A proline followed at once by a second proline, close to the start of the target chain, gives this binding site its character: two rigid, greasy side chains on a helix, presented to whatever comes near. The target is the sugar fermentation stimulation protein C-terminal domain-containing protein, from Bacteria, and the binder is a nanobody. Every structure and every binding outcome below is computed; none has been measured in an experiment.

Target sequence: MDAELVPPLKAYGTRRAEVRYGEGSRADFLLSEPGLPDAWVEVKSVTLCRDDSLAEFPDSVTARGARHLAELGRMAAAGHRAMLIYCVQRTDCTDVTLARDIDPAYAAASDAARAQGLETIALGTHISPQGITVTGPLGQAS

Starting nanobody: QVQLVESGGGLVQVGGSLRLSCVVSGSVSYYATIGWYRQAPGKRREMVADIYGGDFTQYAGSVKGRFTISRDNAKKTSYLQMNNVKPEDTGVYYCRLPYGGLYWGQGTQVTVSS

Structure prediction before any mutation:
Amino acid sequence: MDAELVPPLKAYGTRRAEVRYGEGSRADFLLSEPGLPDAWVEVKSVTLCRDDSLAEFPDSVTARGARHLAELGRMAAAGHRAMLIYCVQRTDCTDVTLARDIDPAYAAASDAARAQGLETIALGTHISPQGITVTGPLGQAS
Amino acid sequence: QVQLVESGGGLVQVGGSLRLSCVVSGSVSYYATIGWYRQAPGKRREMVADIYGGDFTQYAGSVKGRFTISRDNAKKTSYLQMNNVKPEDTGVYYCRLPYGGLYWGQGTQVTVSS
């Protein structure tokens, strides 16, 4: 994901991919800019839609994902910026929610991380043979 | 120290409008996100709207098309314009700032009467 396509991240001039942190976790991106807190960014692809227009994450239990959220929450609590971007790879969804019935541990980890300051963004995307285009923000349901 | 103060809550009739304000004060050198959350009695606090740097906004599905979040960076203030309010919009509205941790305001009560 190109940070130029995510307006909240536009102010950052330096990007490092696949940065390790915590106890074996890896952020998709670490963004930095003089005068700003470092931003630790994870991107999740979202494809599950069981109910009309409501995209859901995850589509299966992910213990590593829950642990990763706990580490992101700790980065936020330490004064860094921590962000999780849900990229919905469907055009028929208007909202994103957590599949709490599929992975209650992930949902609980997400709630806890957000209580520590994790920021979450839901984005619509359109995928074609020419590439991936962000179509705009989606709603978030709890 | 960072403080958030909400104002503008009160009683509003179904279908009416109300504008909430959240003023950020204290030693804040930069904040990229400010949001509005609400809590009805017996329910969990839920996201209503977020505004990120620039004009990027996100809304809960239940308020899209009726509520508008905005900000005035010079005044360090966020606004939530609530139009066409419904009984289910009743609750305490909080502003939220993730900056060096998580800050909440004290909340402002909105009551929608029929």
């Amino acid at each position: 994901m190109d940070a130029e396509l995510v307006p909240p991240l536009k102010a950052y001039g330096t990007r490092r991919a696949e940065v390790r942190y915590g106890e074996g976790s890896r952020a998709d991106f670490l963004l930095s800019e003089p005068g700003l807190p470092d931003a630790w960014v994870e991107v999740k692809s979202v494809t599950l839609c069981r109910d009309d227009s409501l995209a859901e994450f995850p589509d299966s239990v992910t213990a590593r994902g829950a642990r990763h959220l706990a580490e992101l929450g700790r980065m936020a609590a330490a004064g860094h910026r921590a962000m999780l971007i849900y990229c919905v790879q469907r055009t028929d969804c208007t909202d994103v929610t957590l599949a709490r019935d599929i992975d209650p541990a992930y949902a609980a980890a997400s709630d806890a991380a957000r209580a520590q300051g994790l920021e979450t963004i839901a984005l619509g995307t359109h995928i074609s043979p020419q590439g991936i285009t962000v179509t705009g923000p989606l709603g978030q349901a709890s | 120290q960072v403080q958030l103060v909400e104002s503008g809550g009160g009683l509003v009739q179904v279908g009416g409008s109300l504008r909430l304000s959240c003023v950020v004060s204290g030693s804040v050198s930069y904040y990229a996100t400010i949001g509005w959350y609400r809590q009805a009695p017996g329910k969990r606090r839920e996201m209503v709207a977020d505004i990120y740097g620039g004009d990027f906004t996100q809304y809960a599905g239940s308020v899209k098309g009726r509520f508008t979040i905005s900000r005035d960076n010079a005044k360090k203030t966020s606004y939530l314009q609530m139009n066409n309010v419904k009984p289910e919009d009743t609750g305490v509205y909080y502003c939220r700032l993730p900056y060096g941790g998580l800050y909440w305001g004290q909340g402002t009560q909105v009551t929608v009467s029929s």

Residues are numbered sequentially along each chain, not by an antibody scheme. The prolines are the target's Pro7 and Pro8. With Ile121, Leu123 and Pro137 they form a nonpolar patch, and the binder's second binding loop (CDR2) lies over it with Tyr52 and Phe56. Beside the patch, Arg81 and Glu119 offer charge, and strand residues such as Thr120 offer exposed backbone. The third loop (CDR3) covers the stretch from Arg114 to Glu119. The starting design is the first baseline.

## Candidate 1: Q58N and R96L

Gln58, in CDR2, uses its side chain to hydrogen-bond the backbone of the target's Thr120 and Ala122, and rests against Ile121. Arg96, in CDR3, hydrogen-bonds the backbone of Arg114 and Leu118. Q58N shortens the first side chain; R96L makes the second nonpolar.

Modeling suggests that, upon Q58N and R96L, the binder loses much of its affinity for the target. The starting design remains the baseline. No trustworthy pose emerges, so new contacts can't be read. One plausible reason is that leucine's side chain cannot form the hydrogen bonds arginine made.

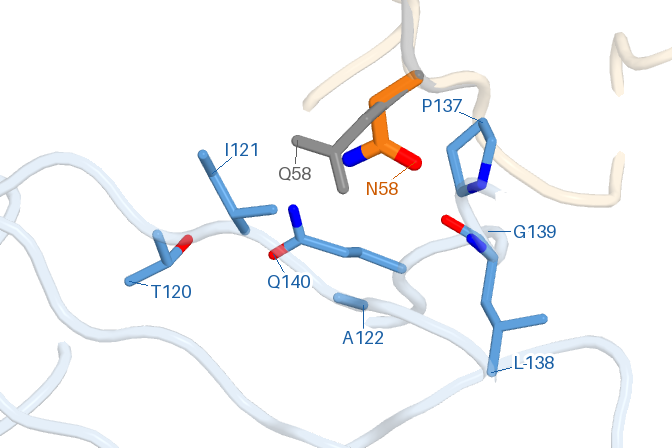
Q58N, with the old side chain in gray, the new one in orange and target residues including Thr120, Ile121 and Gln140 in blue, laid onto the earlier design's pose. These views use one predicted model apiece and draw its polar contacts as dashes; a bond that most other predictions lack is treated as absent in the text.

## Candidate 2: Q58Y and L102S

Gln58 changes again, this time to a large aromatic. Leu102, in CDR3, lies against the target's Ala115, Gln116 and Gly117, and L102S swaps it for a small polar residue.

The predicted effect of Q58Y and L102S on binding, judged against the baseline, is a large reduction. The baseline is unchanged. The modelled placement is again too uncertain to interpret. Serine probably offers too little nonpolar surface to replace leucine, though tyrosine's share of the loss can't be separated.

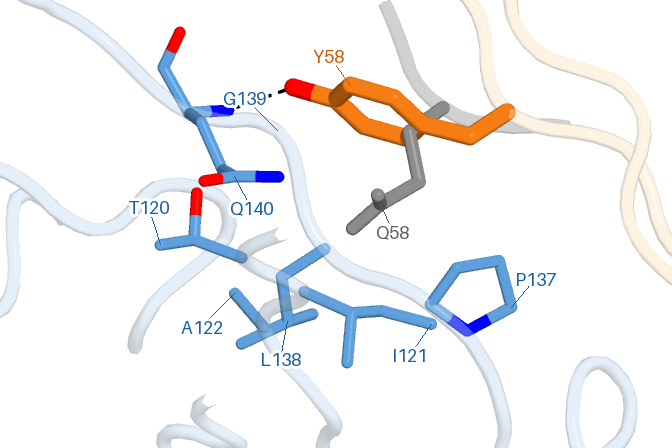
Q58Y beside target residues including Thr120, Ile121, Ala122 and Gln140.

## Candidate 3: R96M and G100S

R96M keeps a long side chain but removes the charge that goes with Arg96's hydrogen bonds to the Arg114 and Leu118 backbone. Gly100, also in CDR3, only grazes the target's Gly79; G100S gives it a small side chain.

The sequence containing R96M and G100S is predicted to bind the target far more loosely, and the baseline stays put. There is no dependable pose to examine. As with leucine, methionine's side chain cannot donate the hydrogen bonds arginine did, which may account for part of the loss.

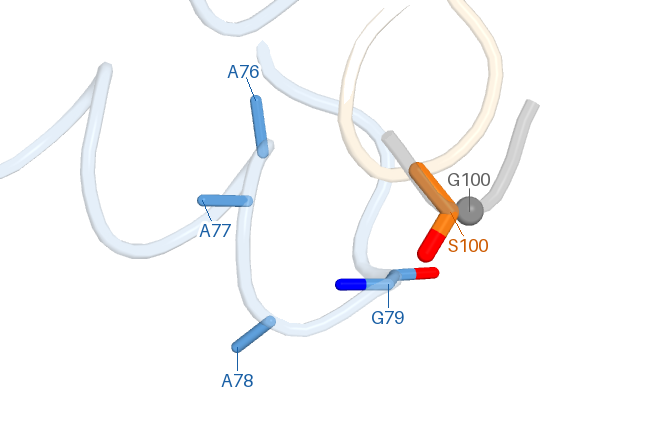
G100S near the target's Ala76, Ala77, Ala78 and Gly79, laid onto the earlier design's pose.

## Candidate 4: F56Y and Q58N

Phe56 sits in CDR2 against Pro7, Pro8, Leu123 and Pro137 of the target. F56Y keeps the ring and adds a hydroxyl. Q58N returns, shortening the side chain that reaches the Thr120 and Ala122 backbone.

Modeling suggests that, upon F56Y and Q58N, the binder loses affinity for the target. The starting design is still the baseline. The pose is not reliable enough to show which contacts survive. Asparagine may be too short to reach the strand as glutamine does, but the pair leaves the blame open.

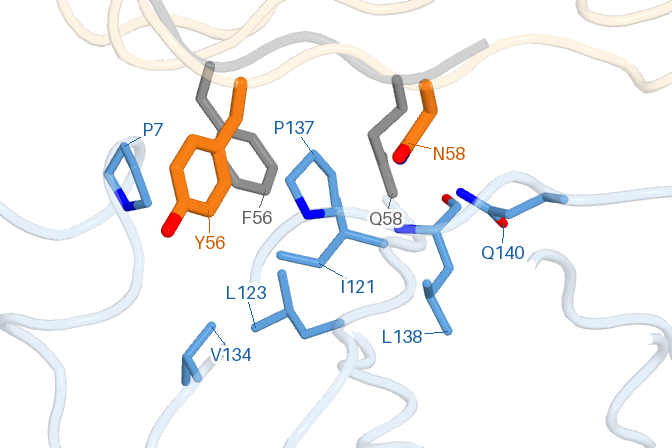
F56Y and Q58N with target residues including Pro7, Ile121, Leu123, Pro137 and Gln140.

## Candidate 5: Y52R and L102M

Tyr52, in CDR2, touches Pro8 and Ile121, and its side chain hydrogen-bonds the backbone of Thr120. Y52R replaces it with a long, charged residue. L102M exchanges one nonpolar side chain for another against Ala115, Gln116 and Gly117.

The predicted effect of Y52R and L102M on binding, judged against the baseline, is a reduction, so the baseline carries on. The nanobody settles in a different pose: Arg52 now lies against the target's Thr94 and Leu138, and Met102 against Asp52 of the target. A charged arginine is likely a poor match for the greasy surface that tyrosine covered.

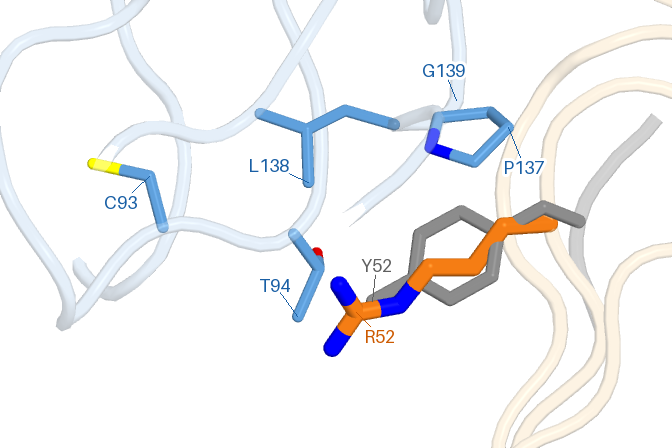
Y52R near the target's Cys93, Thr94, Pro137, Leu138 and Gly139, with the old binder laid onto the new pose.

## Candidate 6: Y52H and G100T

Y52H puts a smaller, more polar ring where Tyr52 meets Pro8, Ile121 and the Thr120 backbone. G100T adds a branched side chain at the glycine that skims Gly79.

The sequence containing Y52H and G100T is predicted to bind the target more loosely. The baseline does not move. The model gives no firm placement for either new residue. Histidine's extra polarity may suit Pro8 and Ile121 less well, though threonine could equally be responsible.

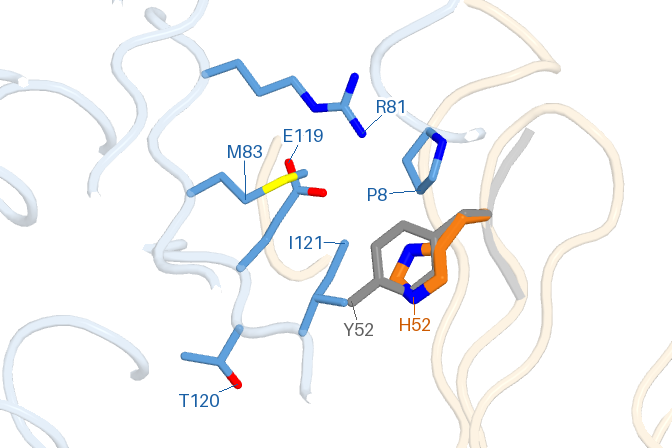
Y52H with target residues including Pro8, Met83, Thr120 and Ile121, laid onto the earlier design's pose.

## Candidate 7: T33G and G100H

Thr33, in the first binding loop (CDR1), hydrogen-bonds the target's Glu119. T33G removes its side chain altogether. G100H places a bulky ring at the spot near Gly79.

Modeling suggests that, upon T33G and G100H, the binder loses much of its affinity for the target. The starting design keeps its place as baseline. The contacts can't be traced with any confidence. Glycine has no side chain with which to hold Glu119, a likely contributor.

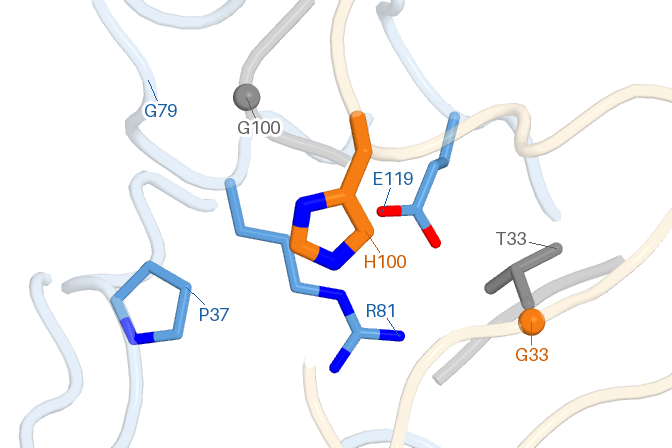
T33G and G100H near the target's Pro37, Gly79, Arg81 and Glu119, laid onto the earlier design's pose.

## Candidate 8: A32S and L102R

Ala32, in CDR1, has only a slight contact with the target's Arg81, and A32S adds a hydroxyl there. L102R puts a long, positive side chain where Leu102 lies against Ala115, Gln116 and Gly117.

The predicted effect of A32S and L102R on binding, judged against the baseline, is a large reduction, and the baseline stands. The resulting arrangement is too uncertain to describe. Arginine's charge probably fits badly where leucine made nonpolar contact.

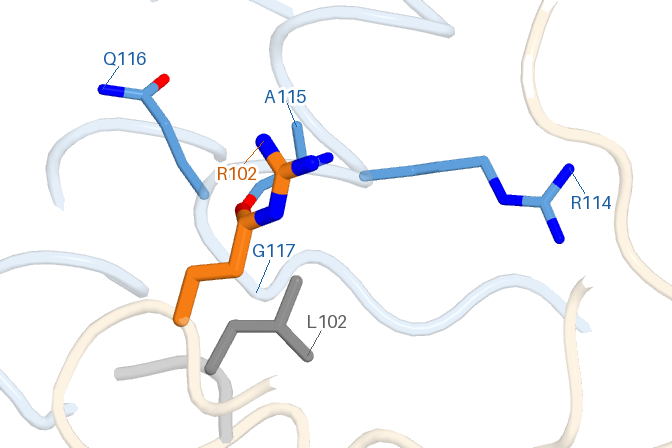
L102R beside the target's Arg114, Ala115, Gln116 and Gly117.

## Candidate 9: Y52F and F56Y

This pair shuffles a hydroxyl within CDR2. Y52F removes it from the residue touching Pro8 and Ile121, and with it the hydrogen bond to the Thr120 backbone. F56Y adds one to the residue lying on Pro7, Pro8, Leu123 and Pro137.

The sequence containing Y52F and F56Y is predicted to bind the target more tightly. It becomes the new baseline, with Phe52 and Tyr56. Phe52 still rests on Pro8 and Ile121, while Tyr56 keeps all its earlier contacts and adds Ile121. A less polar residue 52 may suit the greasy patch well enough to repay the lost hydrogen bond, but the two edits were not separated.

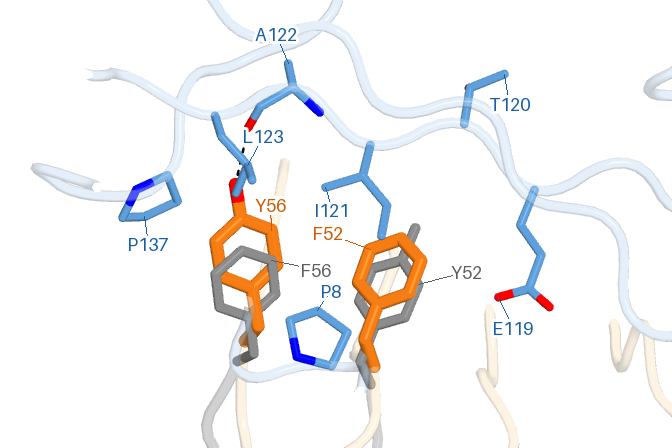
Y52F and F56Y over target residues including Pro8, Thr120, Ile121, Leu123 and Pro137.

## Candidate 10: G53S and L102V

Gly53, in CDR2, lightly touches Pro7 and Pro8, and G53S gives it a hydroxyl. L102V trims the side chain lying on Ala115, Gln116 and Gly117.

Modeling suggests that, upon G53S and L102V, the binder retains its affinity for the target, with little change either way. The baseline is therefore kept. Ser53 gains a hydrogen bond to the Pro8 backbone, while Val102 has only faint contact with its old neighbors. Elsewhere, Tyr30 reaches Pro37 and Gly101 bonds backbone to backbone with Ala76, but Tyr31 leaves Ala11 and Tyr99 leaves Pro37. These gains and losses may roughly cancel.

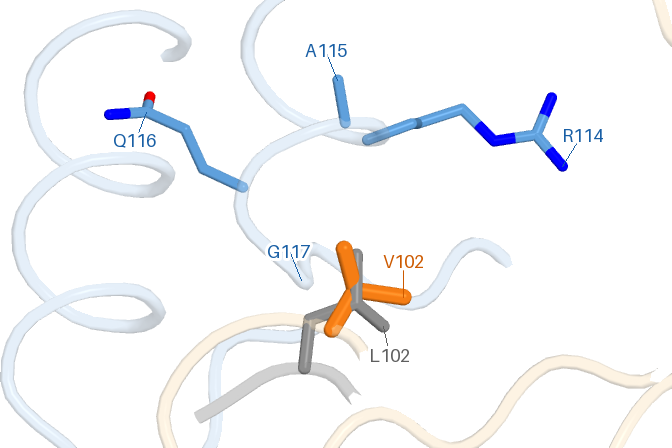
L102V beside the target's Arg114, Ala115, Gln116 and Gly117.

## Candidate 11: Y30S and Y56F

Tyr30, in CDR1, has no steady contact with the target, and Y30S makes it small. Y56F takes the hydroxyl back off the residue that lies on Pro7, Pro8, Ile121, Leu123 and Pro137.

The predicted effect of Y30S and Y56F on binding, judged against the baseline, is an improvement. The new baseline carries Ser30, Phe52 and Phe56. Ser30 still touches nothing steadily, and Phe56 gives up only Ile121. The gain appears next door: Tyr31 now rests on Pro8 and hydrogen-bonds the Pro7 backbone. A smaller residue 30 may leave Tyr31 more room, though Y56F could also matter.

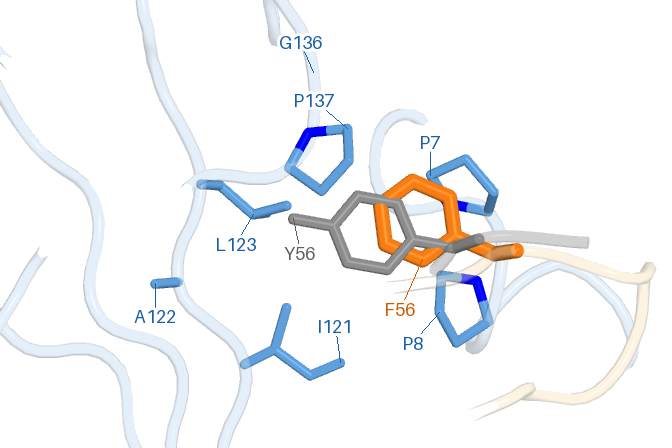
Y56F over target residues including Pro7, Pro8, Ile121, Leu123 and Pro137.

## Candidate 12: T33S and P98I

In this baseline Thr33 hydrogen-bonds both Arg81 and Glu119. T33S keeps the hydroxyl and drops a methyl. Pro98, in CDR3, lies on Gly117 and Glu119, and P98I swaps in a more flexible nonpolar residue.

The sequence containing T33S and P98I is predicted to bind the target more loosely, so the baseline holds. Both new residues keep the contacts of the old ones. The losses are elsewhere: Tyr31 lets go of Pro7 and Pro8, and Arg96 loses the Arg114 backbone. The contacts don't show why.

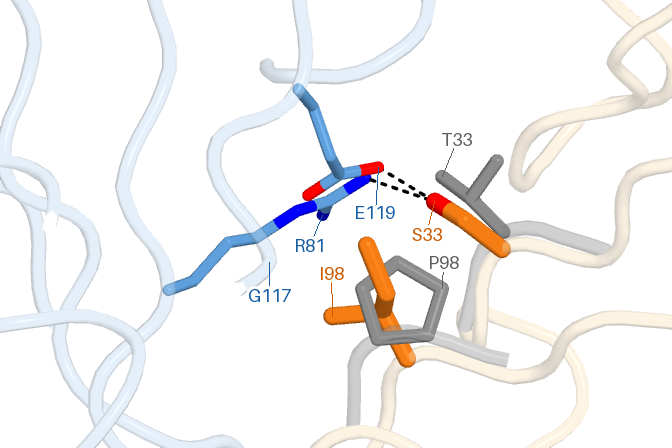
T33S and P98I near the target's Arg81, Gly117 and Glu119.

## Candidate 13: T33S and G100H

T33S appears again, at the residue bonded to Arg81 and Glu119. G100H once more sets a large ring at the glycine skimming Gly79.

Modeling suggests that, upon T33S and G100H, the binder loses much of its affinity for the target. The baseline is unaltered. No pose is clear enough to interpret. Histidine's size is a reasonable suspect, since glycine sits close to the target with no side chain at all.

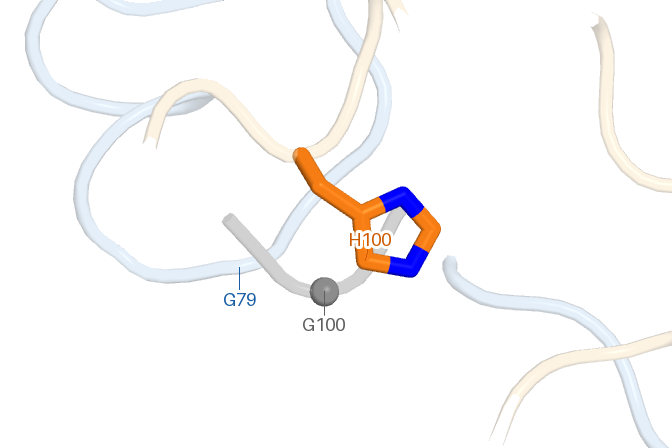
G100H near the target's Gly79, laid onto the earlier design's pose.

## Candidate 14: F56A and G100M

F56A strips the ring from the residue covering Pro7, Pro8, Leu123 and Pro137. G100M adds a long nonpolar side chain near Gly79.

The predicted effect of F56A and G100M on binding, judged against the baseline, is a large reduction, and the baseline remains. Ala56 has only a trace of contact with Pro7. Met100 finds Pro37, but Tyr31 loses Pro7 and Pro8. Alanine is probably too small to cover the patch.

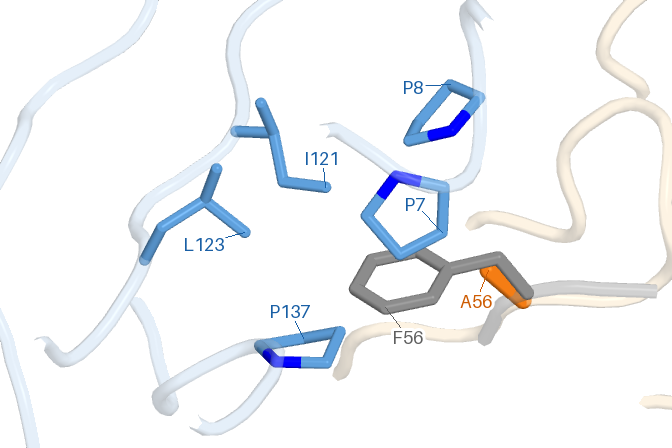
F56A near the target's Pro7, Pro8, Ile121, Leu123 and Pro137.

## Candidate 15: T33E and L102F

T33E puts a negative charge where Thr33 bonds Arg81 and Glu119. L102F places a larger, aromatic side chain where Leu102 now lies on Gln116 and Gly117.

The sequence containing T33E and L102F is predicted to bind the target far more loosely. The baseline persists. The new contacts can't be resolved. Repulsion between Glu33 and the target's Glu119 is one likely cost, even with Arg81 nearby.

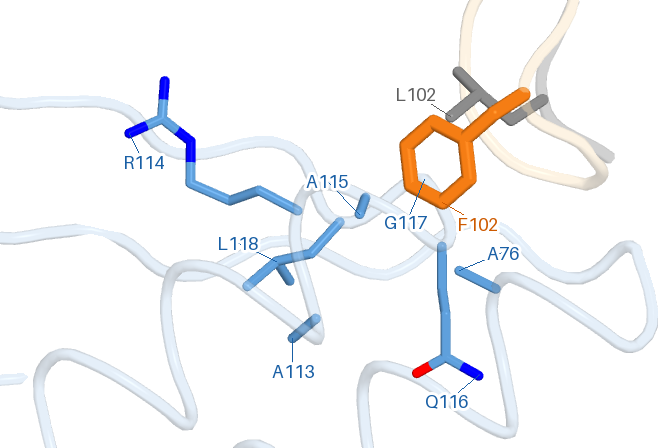
L102F near target residues including Arg114, Ala115, Gln116 and Gly117, laid onto the earlier design's pose.

## Candidate 16: F52M and Q58S

Phe52 now touches Pro8, Met83 and Ile121, and F52M replaces its ring with a flexible chain. Gln58 hydrogen-bonds the Thr120 backbone and Gln140, and Q58S shortens it.

Modeling suggests that, upon F52M and Q58S, the binder loses affinity for the target, leaving the baseline as it was. Met52 keeps Pro8 and Ile121 but not Met83. Ser58 keeps Gln140 but not Thr120, probably because it is shorter. Tyr31 also loses its hold on Pro7 and Pro8.

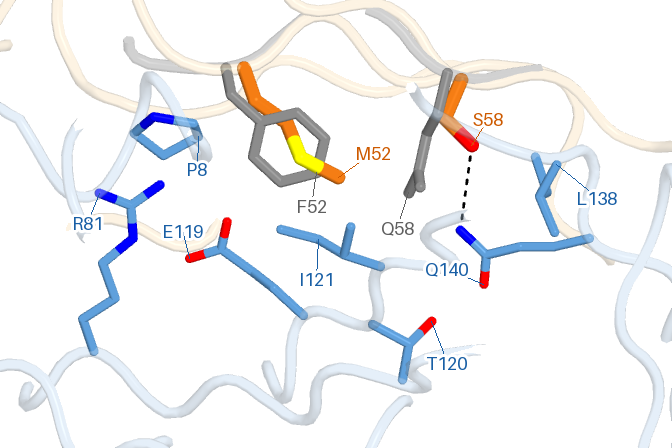
F52M and Q58S with target residues including Pro8, Thr120, Ile121 and Gln140.

## Candidate 17: Y59W and R96K

Tyr59, in CDR2, pairs backbone to backbone with Gln140, and Y59W enlarges its side chain. R96K preserves the positive charge at the residue bonded to the Arg114 and Leu118 backbone.

The predicted effect of Y59W and R96K on binding, judged against the baseline, is a large reduction. The baseline stays. Trp59 keeps the backbone pairing and gains Pro137, Leu138 and Gly139, yet Lys96 merely brushes Arg114, and Tyr31 again loses Pro7 and Pro8. Charge alone apparently does not replace arginine's hydrogen bonds.

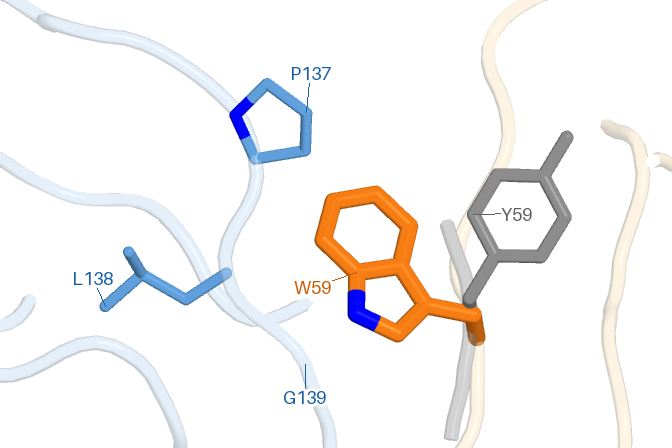
Y59W beside the target's Pro137, Leu138 and Gly139.

## Candidate 18: Y31F and R96P

Tyr31, in CDR1, hydrogen-bonds the backbone of Pro7, Pro8, Lys10 and Ala11 and rests on Pro8 and Ala11. Y31F removes its hydroxyl. R96P replaces Arg96 with a rigid, uncharged residue.

The sequence containing Y31F and R96P is predicted to bind the target far more loosely, and it is not carried forward. The pose is too poorly defined to read. Neither new side chain can form the hydrogen bonds of the old one, which fits the loss.

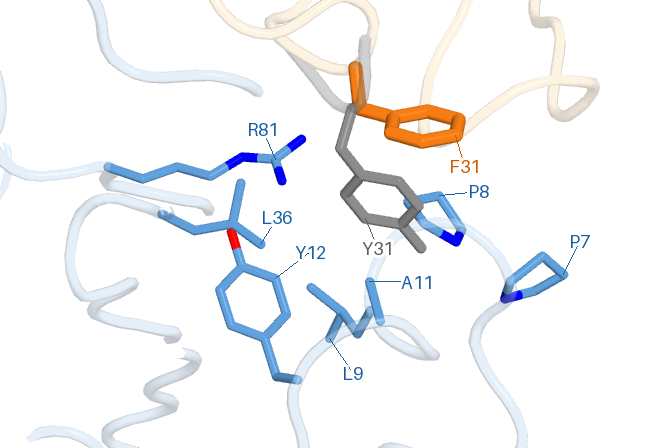
Y31F near target residues including Pro7, Pro8, Leu9 and Ala11, laid onto the earlier design's pose.

## What this target wants from a binder

The best design overall is candidate 11, predicted to bind far better than the start. It differs from the start only by Y30S and Y52F, since residue 56 went to tyrosine and back.

Final sequence: QVQLVESGGGLVQVGGSLRLSCVVSGSVSSYATIGWYRQAPGKRREMVADIFGGDFTQYAGSVKGRFTISRDNAKKTSYLQMNNVKPEDTGVYYCRLPYGGLYWGQGTQVTVSS

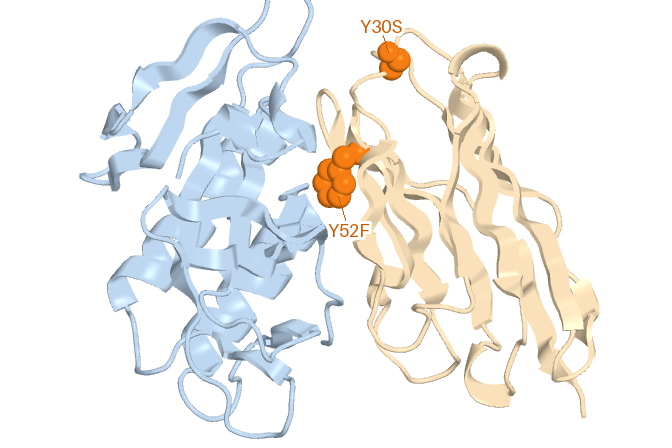
The whole final complex, target in pale blue and binder in pale orange, with the side chains that differ from the start as orange spheres.

The predictions favor an aromatic pair in CDR2 over the target's proline patch. At 52, phenylalanine belongs to the best design, while arginine, histidine and methionine all came in weaker candidates. At 56, a ring seems to matter more than its hydroxyl: both phenylalanine and tyrosine appear in improved designs, and alanine does not.

Around the patch, they favor side chains that hydrogen-bond. Arg96 looks hardest to replace, as leucine, methionine, lysine and proline all accompanied large losses. Gln58 had no successful substitute, and Tyr31 is best left with its hydroxyl. Thr33 suits Arg81 and Glu119; glycine and glutamate there came with large losses, and even serine never helped.

In CDR3, position 102 wants a modest nonpolar side chain. Leucine serves well and valine was tolerated alongside G53S, whereas serine, arginine and phenylalanine came with large losses. Glycine at 100 is best left alone, since every side chain tried there accompanied a loss.

Most of these edits came in pairs, so each lesson is a lean, not a proof. The things to avoid are charge on the proline patch, bulk at 100, and trading away hydrogen bonds to the target's backbone without a clear gain elsewhere.